Mutating a minibinder against CheX

The target is the chemotaxis protein CheX from Kineosporia.

Target sequence: MIDPAELAAAQPDLEMLLVEMIASVLGEQAEPTGERLPPAVGLAVSRLVIQDANDGSFLGIEVRAEGTLITTLAATLLGVAEPAPDDMLDVIAELGNIAGGNVKSLLCHNGQLSLPSAQLVFEQSGEAPDAIRAAAGLLGNVMELVVMPLPAADPQTRWPSGSAQHEAEVSSL

Starting binder, the first reference: DRADRADRRDSRGGLRALRLLKEIFQAIRNGAPDEEIIELIRELAELSDPRQLRRFFRFFRRHFGDRDPSAFRLFREVIRSR

Folding the sequences together gives this model.
Amino acid sequence: MIDPAELAAAQPDLEMLLVEMIASVLGEQAEPTGERLPPAVGLAVSRLVIQDANDGSFLGIEVRAEGTLITTLAATLLGVAEPAPDDMLDVIAELGNIAGGNVKSLLCHNGQLSLPSAQLVFEQSGEAPDAIRAAAGLLGNVMELVVMPLPAADPQTRWPSGSAQHEAEVSSL
Amino acid sequence: DRADRADRRDSRGGLRALRLLKEIFQAIRNGAPDEEIIELIRELAELSDPRQLRRFFRFFRRHFGDRDPSAFRLFREVIRSR
Repeated sequence: MIDPAELAAAQPDLEMLLVEMIASVLGEQAEPTGERLPPAVGLAVSRLVIQDANDGSFLGIEVRAEGTLITTLAATLLGVAEPAPDDMLDVIAELGNIAGGNVKSLLCHNGQLSLPSAQLVFEQSGEAPDAIRAAAGLLGNVMELVVMPLPAADPQTRWPSGSAQHEAEVSSL
Repeated sequence: DRADRADRRDSRGGLRALRLLKEIFQAIRNGAPDEEIIELIRELAELSDPRQLRRFFRFFRRHFGDRDPSAFRLFREVIRSR
């Protein structure tokens, strides 16, 4: 089980990770922020889990991006003027993978990191009370990273992560 | 150089892979020579695990699948060799 104090101490590193991810694609300096995502905003969301090798417990990871921000990220990364929903899903999944790898390195380096899921949602979910939240913004558009302990039993019911079905589609080529 | 190998996916490697993916898309759209695109794809493969490469291949297939058959086949071959 992750030490709550160790989880909380990682928060500034997660903020800087978000800044670096935005900068890597857009070349713009995002700023850490306390701003919350608006309740009625379209979001791209990616989820992963890390299973602790020692006790089998899970750490849930979620990257969230406002629709305007993920649209800009996808357009810039892929060199397209009008990214499709599938482009946004693919981009948020890759950002999730990068965030998951960094969380694993910081907090659970022996853990097994899942594949990322991706979905577009139109409303913000509530936060779990024991989650750690980091956020960075660019011109009022926010990206968030949420990390929380998950129960050892049935993590997929509460934190659906990437599935083999999505990866099997690529492999059939 | 040895410490950098450990960082391929987790920190600098993941961000470097993201920038390389962007560079590959730009090179294809700008009509860069096949050899240049091939070298960029190989560099991306060095920074990525096979699952990450498959996601990158899906990006590529969606946007370039029928328009650049040689680059598509090469990307596929890199994935199969990993």

Every structure and every effect on binding described here is a computed prediction, not a laboratory measurement.

Problem 1. K22, in binder helix 2, hydrogen-bonds to the backbone of target V25 and rests against L77. If we introduce K22D, what happens to binding?

Solution. Predicted binding drops sharply, and the binder cannot be placed reliably. Aspartate is probably too short to cover L77, and it cannot donate lysine's hydrogen bond. The reference stays.

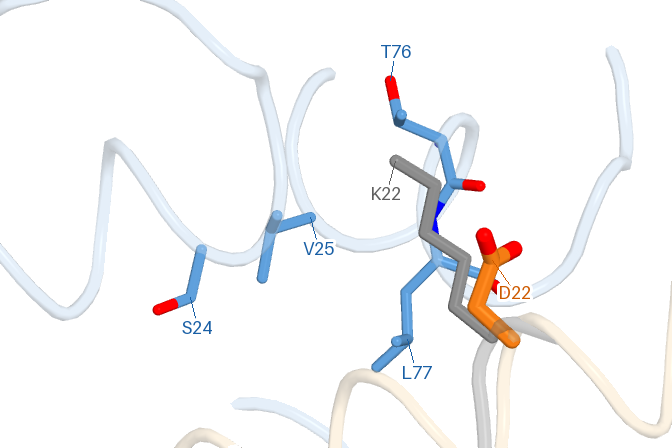
K22D laid onto the reference pose near target V25 and L77, with the old side chain gray, the new one orange and target residues blue. Each close-up shows one of several predicted models, with close polar atoms joined by dashes; some don't hold up in repeat predictions, and the text doesn't count them.

Problem 2. R62, in binder helix 4, touches target D86 and forms salt bridges with D87 and D90. With R62F, would the binder hold on more firmly?

Solution. No, it is predicted to hold far less firmly, with no dependable bound arrangement. A phenyl ring offers these aspartates no positive charge, which likely explains the loss. The mutation is dropped.

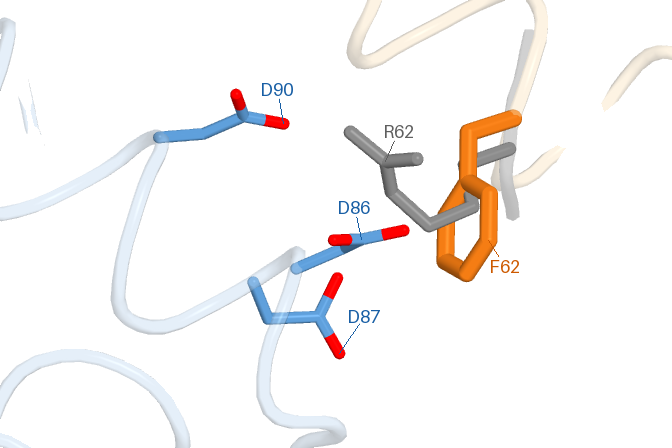
R62F laid onto the reference pose beside target D86, D87 and D90.

Problem 3. In binder helix 2, L18 nestles against target V25, L77 and I98, while R29 touches target G79 and hydrogen-bonds to the backbone of L78 and G79. Does L18V+R29W weaken binding?

Solution. Yes, modelled binding is much weaker and the pose is uncertain. Valine may underfill a nonpolar patch, and tryptophan may miss the backbone bonds, but this trial cannot separate the two. Neither is kept.

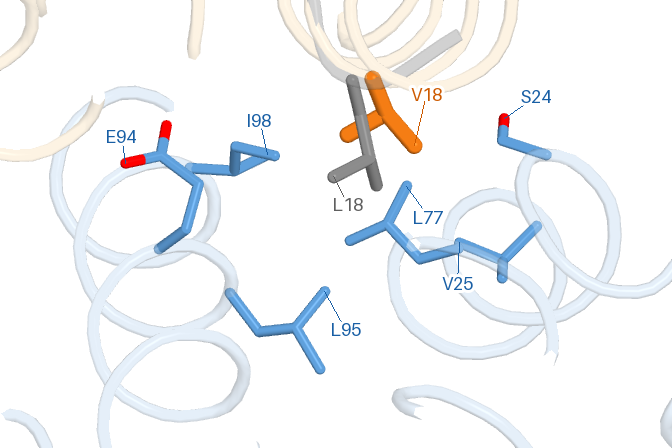
L18V laid onto the reference pose among target V25, L77 and I98.

Problem 4. L15, in binder helix 2, lies against target E20 and M21. What happens to binding if we introduce L15F?

Solution. Predicted binding decreases. The ring keeps both neighbors and also reaches target L17, S24 and I98, while binder R55 settles against target E94. These added contacts do not explain the decline. L15 stays.

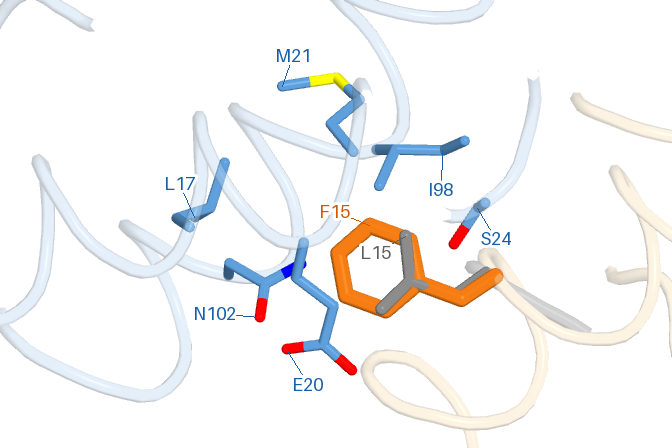
L15F with target L17, E20, M21, S24 and I98.

Problem 5. R61, in binder helix 4, has no lasting contact with the target. Would R61Y give a firmer hold?

Solution. No, the computed hold is less firm. Tyrosine meets target L173, binder R54 pairs with target E167, and binder F59 touches target E94. The contacts give no clear cause, though removing positive charge near an acidic surface may matter. R61 stays.

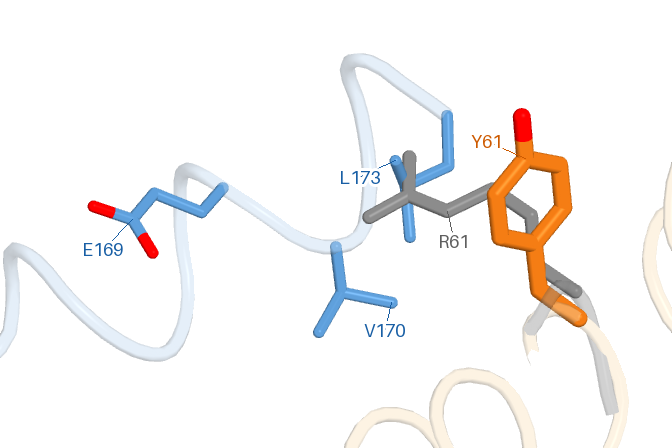
R61Y near target E169, V170 and L173.

Problem 6. Q26, in binder helix 2, makes no consistent target contact. Does Q26H make this a weaker binder?

Solution. No, it is predicted to be a stronger one. Histidine hydrogen-bonds to the backbone of target T76 and leans on G79. Its rigid ring plausibly holds a donor in place where the target helix runs into a loop. Q26H enters the reference.

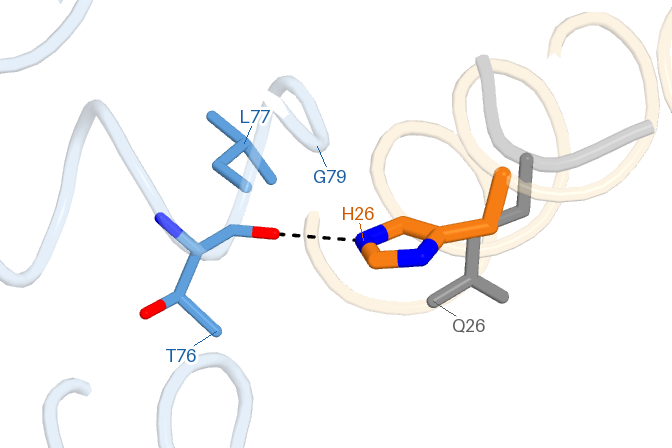
Q26H beside target T76, L77 and G79.

Problem 7. F59, in binder helix 4, presses against target L77, L78 and D90. Suppose we introduce F59L: how does binding respond?

Solution. Predicted binding increases. Leucine keeps target L78 and D90. Elsewhere, the backbone of binder S11 hydrogen-bonds to target N102, and binder R55 and H63 pack against target D90 and D87, respectively. A somewhat smaller nonpolar side chain may let the helix seat better. F59L is carried forward.

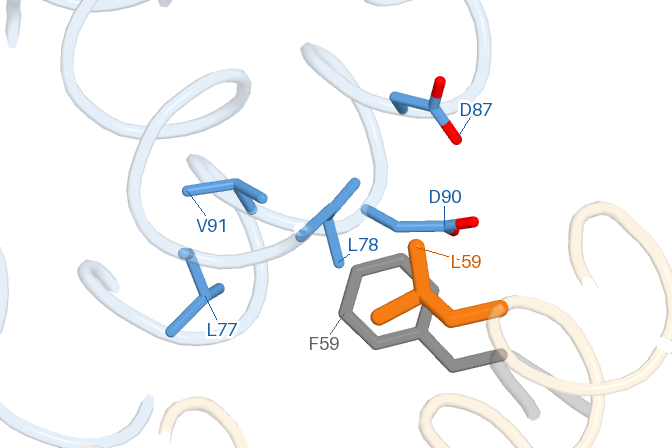
F59L among target L77, L78, D87 and D90.

Problem 8. A6, in binder helix 1, has no stable target partner. Would the binder grip more firmly with A6N?

Solution. No, the predicted grip is about the same. Asparagine finds no partner either, which probably explains the indifference. The reference keeps A6.

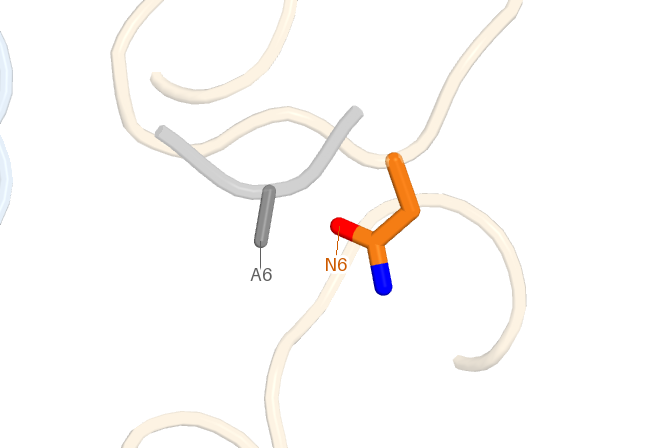
A6N with the old binder laid onto the new pose and no target residue close enough to draw.

Problem 9. Binder L18 sits against target V25, L77 and I98. Does L18A alone weaken binding?

Solution. Yes, predicted binding is far weaker. Alanine only grazes target I98. Binder K22 shifts its packing from target V25 to T76, and binder R55 from target D90 and A93 to P116. A methyl group apparently cannot fill this hydrophobic patch. L18 stays.

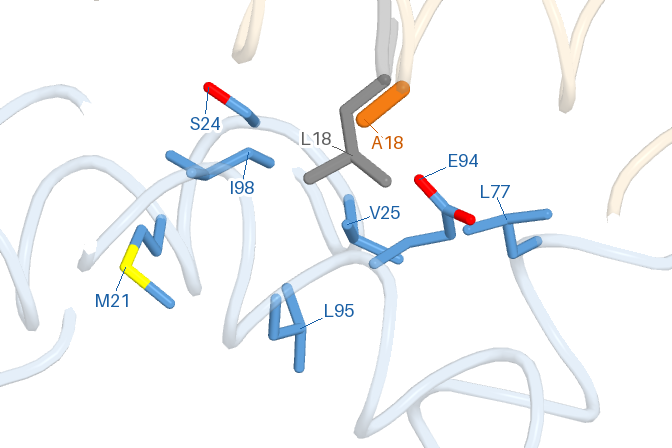
L18A facing target V25, L77 and I98.

Problem 10. R58, in binder helix 4, forms a salt bridge with target D90. If we introduce R58E, what happens to binding?

Solution. Computed binding decreases. Glutamate holds no steady contact, and the binder shifts. Binder L18 gains target S24, binder R55 trades target D90 and A93 for P116, and binder S11 loses its bond to target N102. Repulsion from D90 is a likely cause. R58 stays.

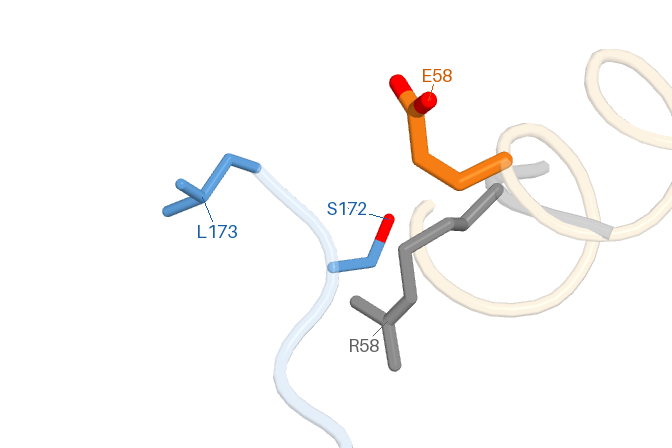
R58E near target S172 and L173, with the old binder laid onto the new pose.

Problem 11. Binder L18 contacts target V25, L77 and I98, and binder L59 contacts target L78 and D90. Would L18I+L59A hold the target more firmly?

Solution. No, far less firmly in the prediction, which yields no trustworthy pose. Isoleucine branches nearer the backbone and may fit poorly, while alanine may leave a gap. Either or both could be responsible, and neither is kept.

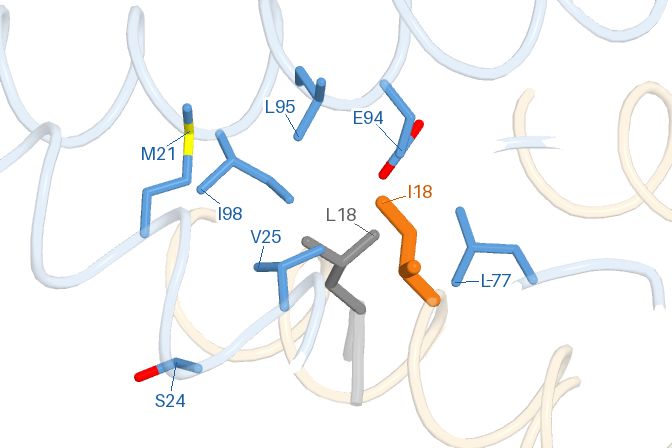
L18I with target V25, L77 and I98.

Problem 12. S11, in a binder loop, hydrogen-bonds through its backbone to target N102. Does S11K make the binder weaker?

Solution. No, predicted binding is essentially unchanged. Lysine finds no lasting partner, but the backbone of binder G13 takes over the bond to N102, and binder R12 forms a salt bridge with target D13 and touches E20. The loop seems to compensate by rearranging. The reference keeps S11.

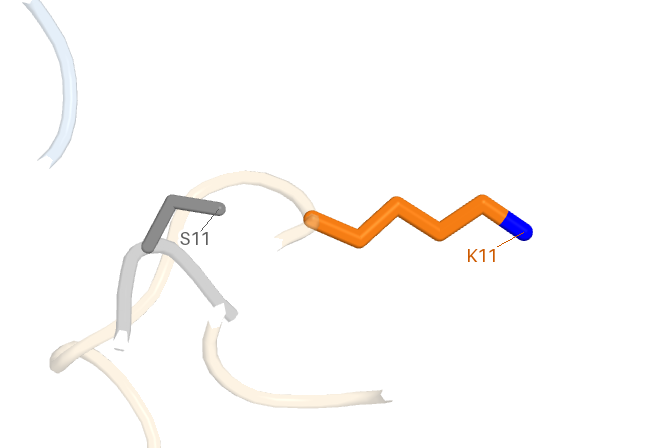
S11K with the old binder laid onto the new pose and no target residue near enough to show.

Problem 13. Binder L59 rests on target L78 and D90. What happens to binding with L59H?

Solution. Predicted binding falls steeply, and no reliable pose emerges. Both leucine and phenylalanine are accommodated here, so histidine's polarity beside L78 is a likelier cause than its size. L59 stays.

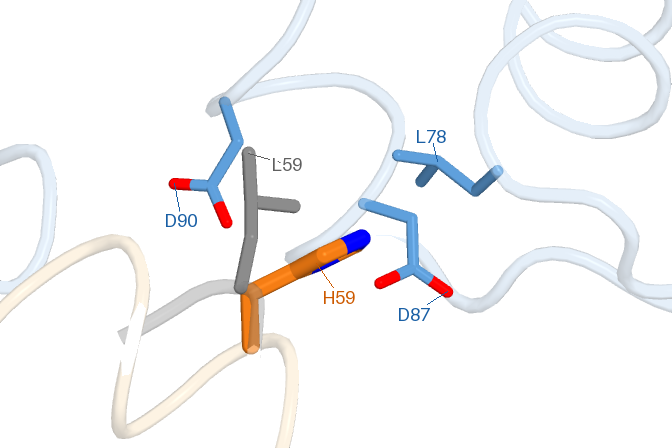
L59H beside target L78, D87 and D90.

Problem 14. In binder helix 4, R51 touches target L115, while F64 has no regular target contact. Would R51Y+F64Y give a firmer hold?

Solution. Yes, the modelled hold is firmer. Y51 lies against target L115, A164 and E167, and Y64 hydrogen-bonds to the backbone of target L78, which binder R29 releases. Binder F25 gains target L77, binder R54 reaches target S171, and binder R55 forms a salt bridge with target E167. Broader ring packing and the added hydroxyl at position 64 may each help, but neither is tested alone. Both mutations enter the reference.

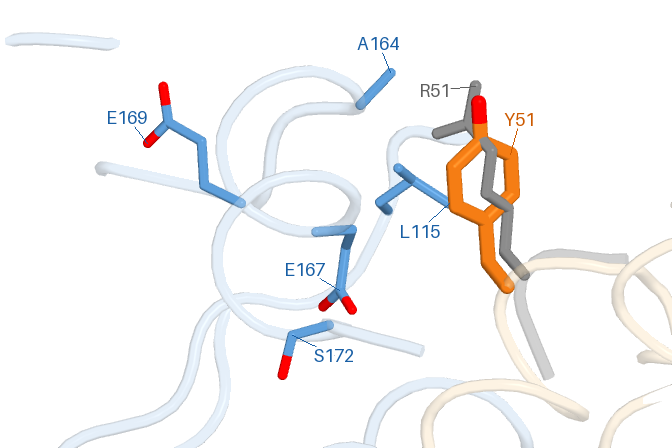
R51Y with target L115, A164 and E167.

Problem 15. Binder A6 has no steady partner, and binder R29 now only leans on target G79. Does A6N+R29K weaken binding?

Solution. No, expected binding is about the same. N6 stays unengaged, while K29 touches G79 and hydrogen-bonds to its backbone. One long, positive side chain seems able to stand in for another here. The reference is unchanged.

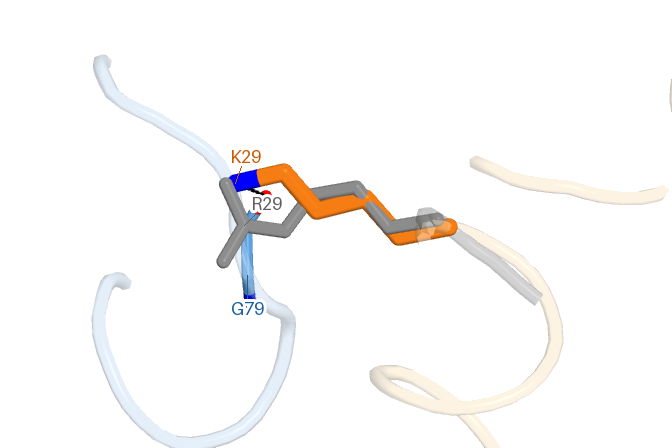
R29K beside target G79.

Problem 16. F25, in binder helix 2, covers target L77 and L78. R55, in binder helix 4, lies along target D90, A93 and E94 and forms salt bridges with E94 and E167. If we introduce F25N+R55H, what happens to binding?

Solution. Predicted binding decreases greatly. N25 hydrogen-bonds to the backbone of target L77 and touches L78, while H55 bonds to the backbone of target D90 and touches E94. Binder K22 gains target T76, but binder S11, Y51 and R54 lose target N102, A164 and S171, respectively. The new bonds probably cannot repay the lost nonpolar cover and salt bridges, though each mutation's share is unknown. Both are dropped.

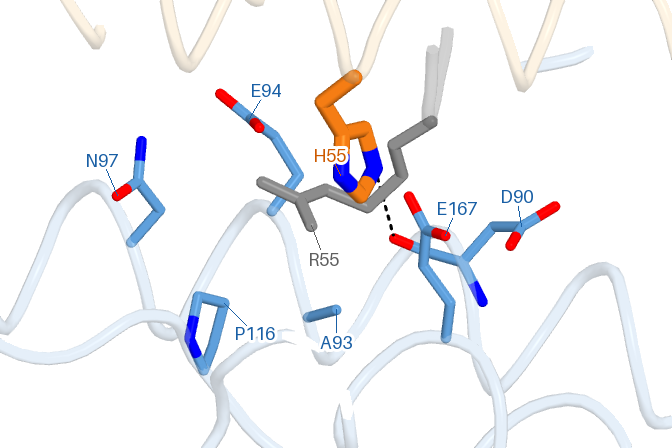
R55H among target D90, A93, E94 and E167.

Problem 17. D7, in binder helix 1, makes no persistent target contact. Would the binder hold more firmly with D7N?

Solution. No, it is predicted to hold about as firmly as before. Asparagine just brushes target S105, and binder S11 loses its bond to target N102, suggesting that this bond contributes little. D7 stays.

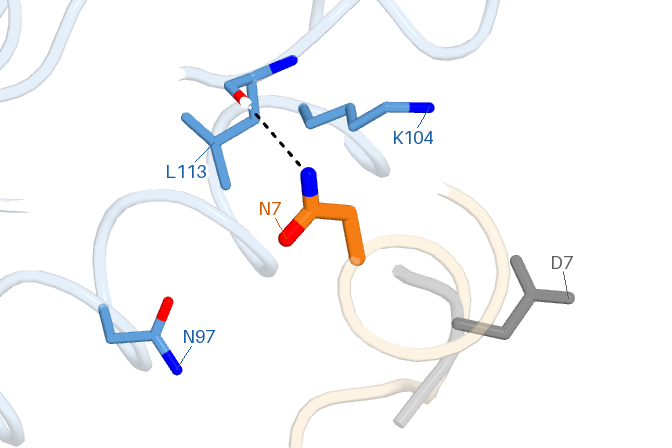
D7N near target N97, K104 and L113.

Problem 18. Q52, in binder helix 4, hydrogen-bonds to target E94. Does Q52Y make this a weaker binder?

Solution. Yes, it is predicted to be a much weaker one. Tyrosine presses against target E94 and N97 without that bond. Binder Y51 trades target A164 for P116, and binder R55 pairs with target D90, while binder F25 and R54 lose target L77 and S171, respectively. The bulky ring probably disrupts a close polar fit. Q52 stays.

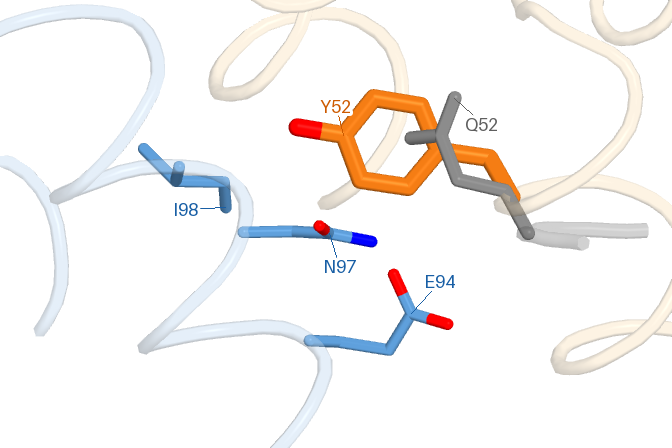
Q52Y beside target E94, N97 and I98.

The best design overall carries Q26H+R51Y+F59L+F64Y and is predicted to bind far better than the start.

Final sequence: DRADRADRRDSRGGLRALRLLKEIFHAIRNGAPDEEIIELIRELAELSDPYQLRRFFRLFRRHYGDRDPSAFRLFREVIRSR

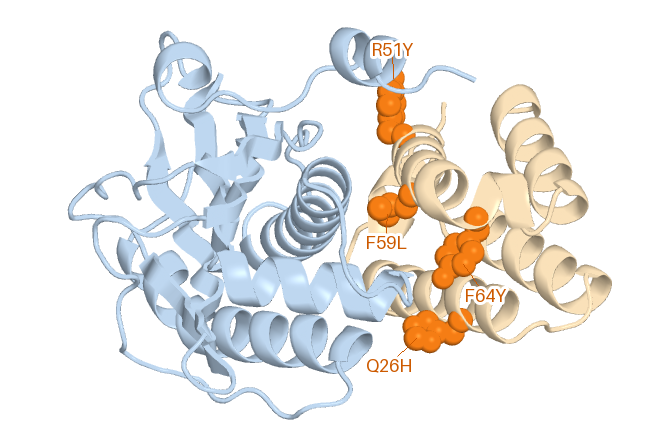
The whole final complex, with the target pale blue, the binder pale orange and the side chains that differ from the start as orange spheres.

The predictions favor a binder that meets CheX with helices 2 and 4. On helix 2, they favor leucine at position 18 against target V25, L77 and I98, and leucine over phenylalanine at 15. Binder K22 and H26 supply hydrogen-bond donors to the target backbone, and position 29 accepts arginine or lysine. Binder F25 covers target L77 and L78, though its contribution is not isolated.

On helix 4, the predictions favor positive side chains facing target D87, D90, E94 and E167: arginine at 58 and 62, and probably at 55. They also favor glutamine at 52 to bond with target E94, a medium-sized nonpolar leucine at 59 beside target L78, and tyrosines at 51 and 64, which are supported only as a pair.

The changes to avoid, by these predictions, are acidic residues at binder positions 22 and 58, alanine at 18, histidine at 59, and the aromatic replacements tried at 15, 52, 61 and 62. The mutations tried at 6, 7 and 11 make little difference. Extra contacts alone do not ensure stronger predicted binding, which seems to depend more on matching each patch's shape and charge.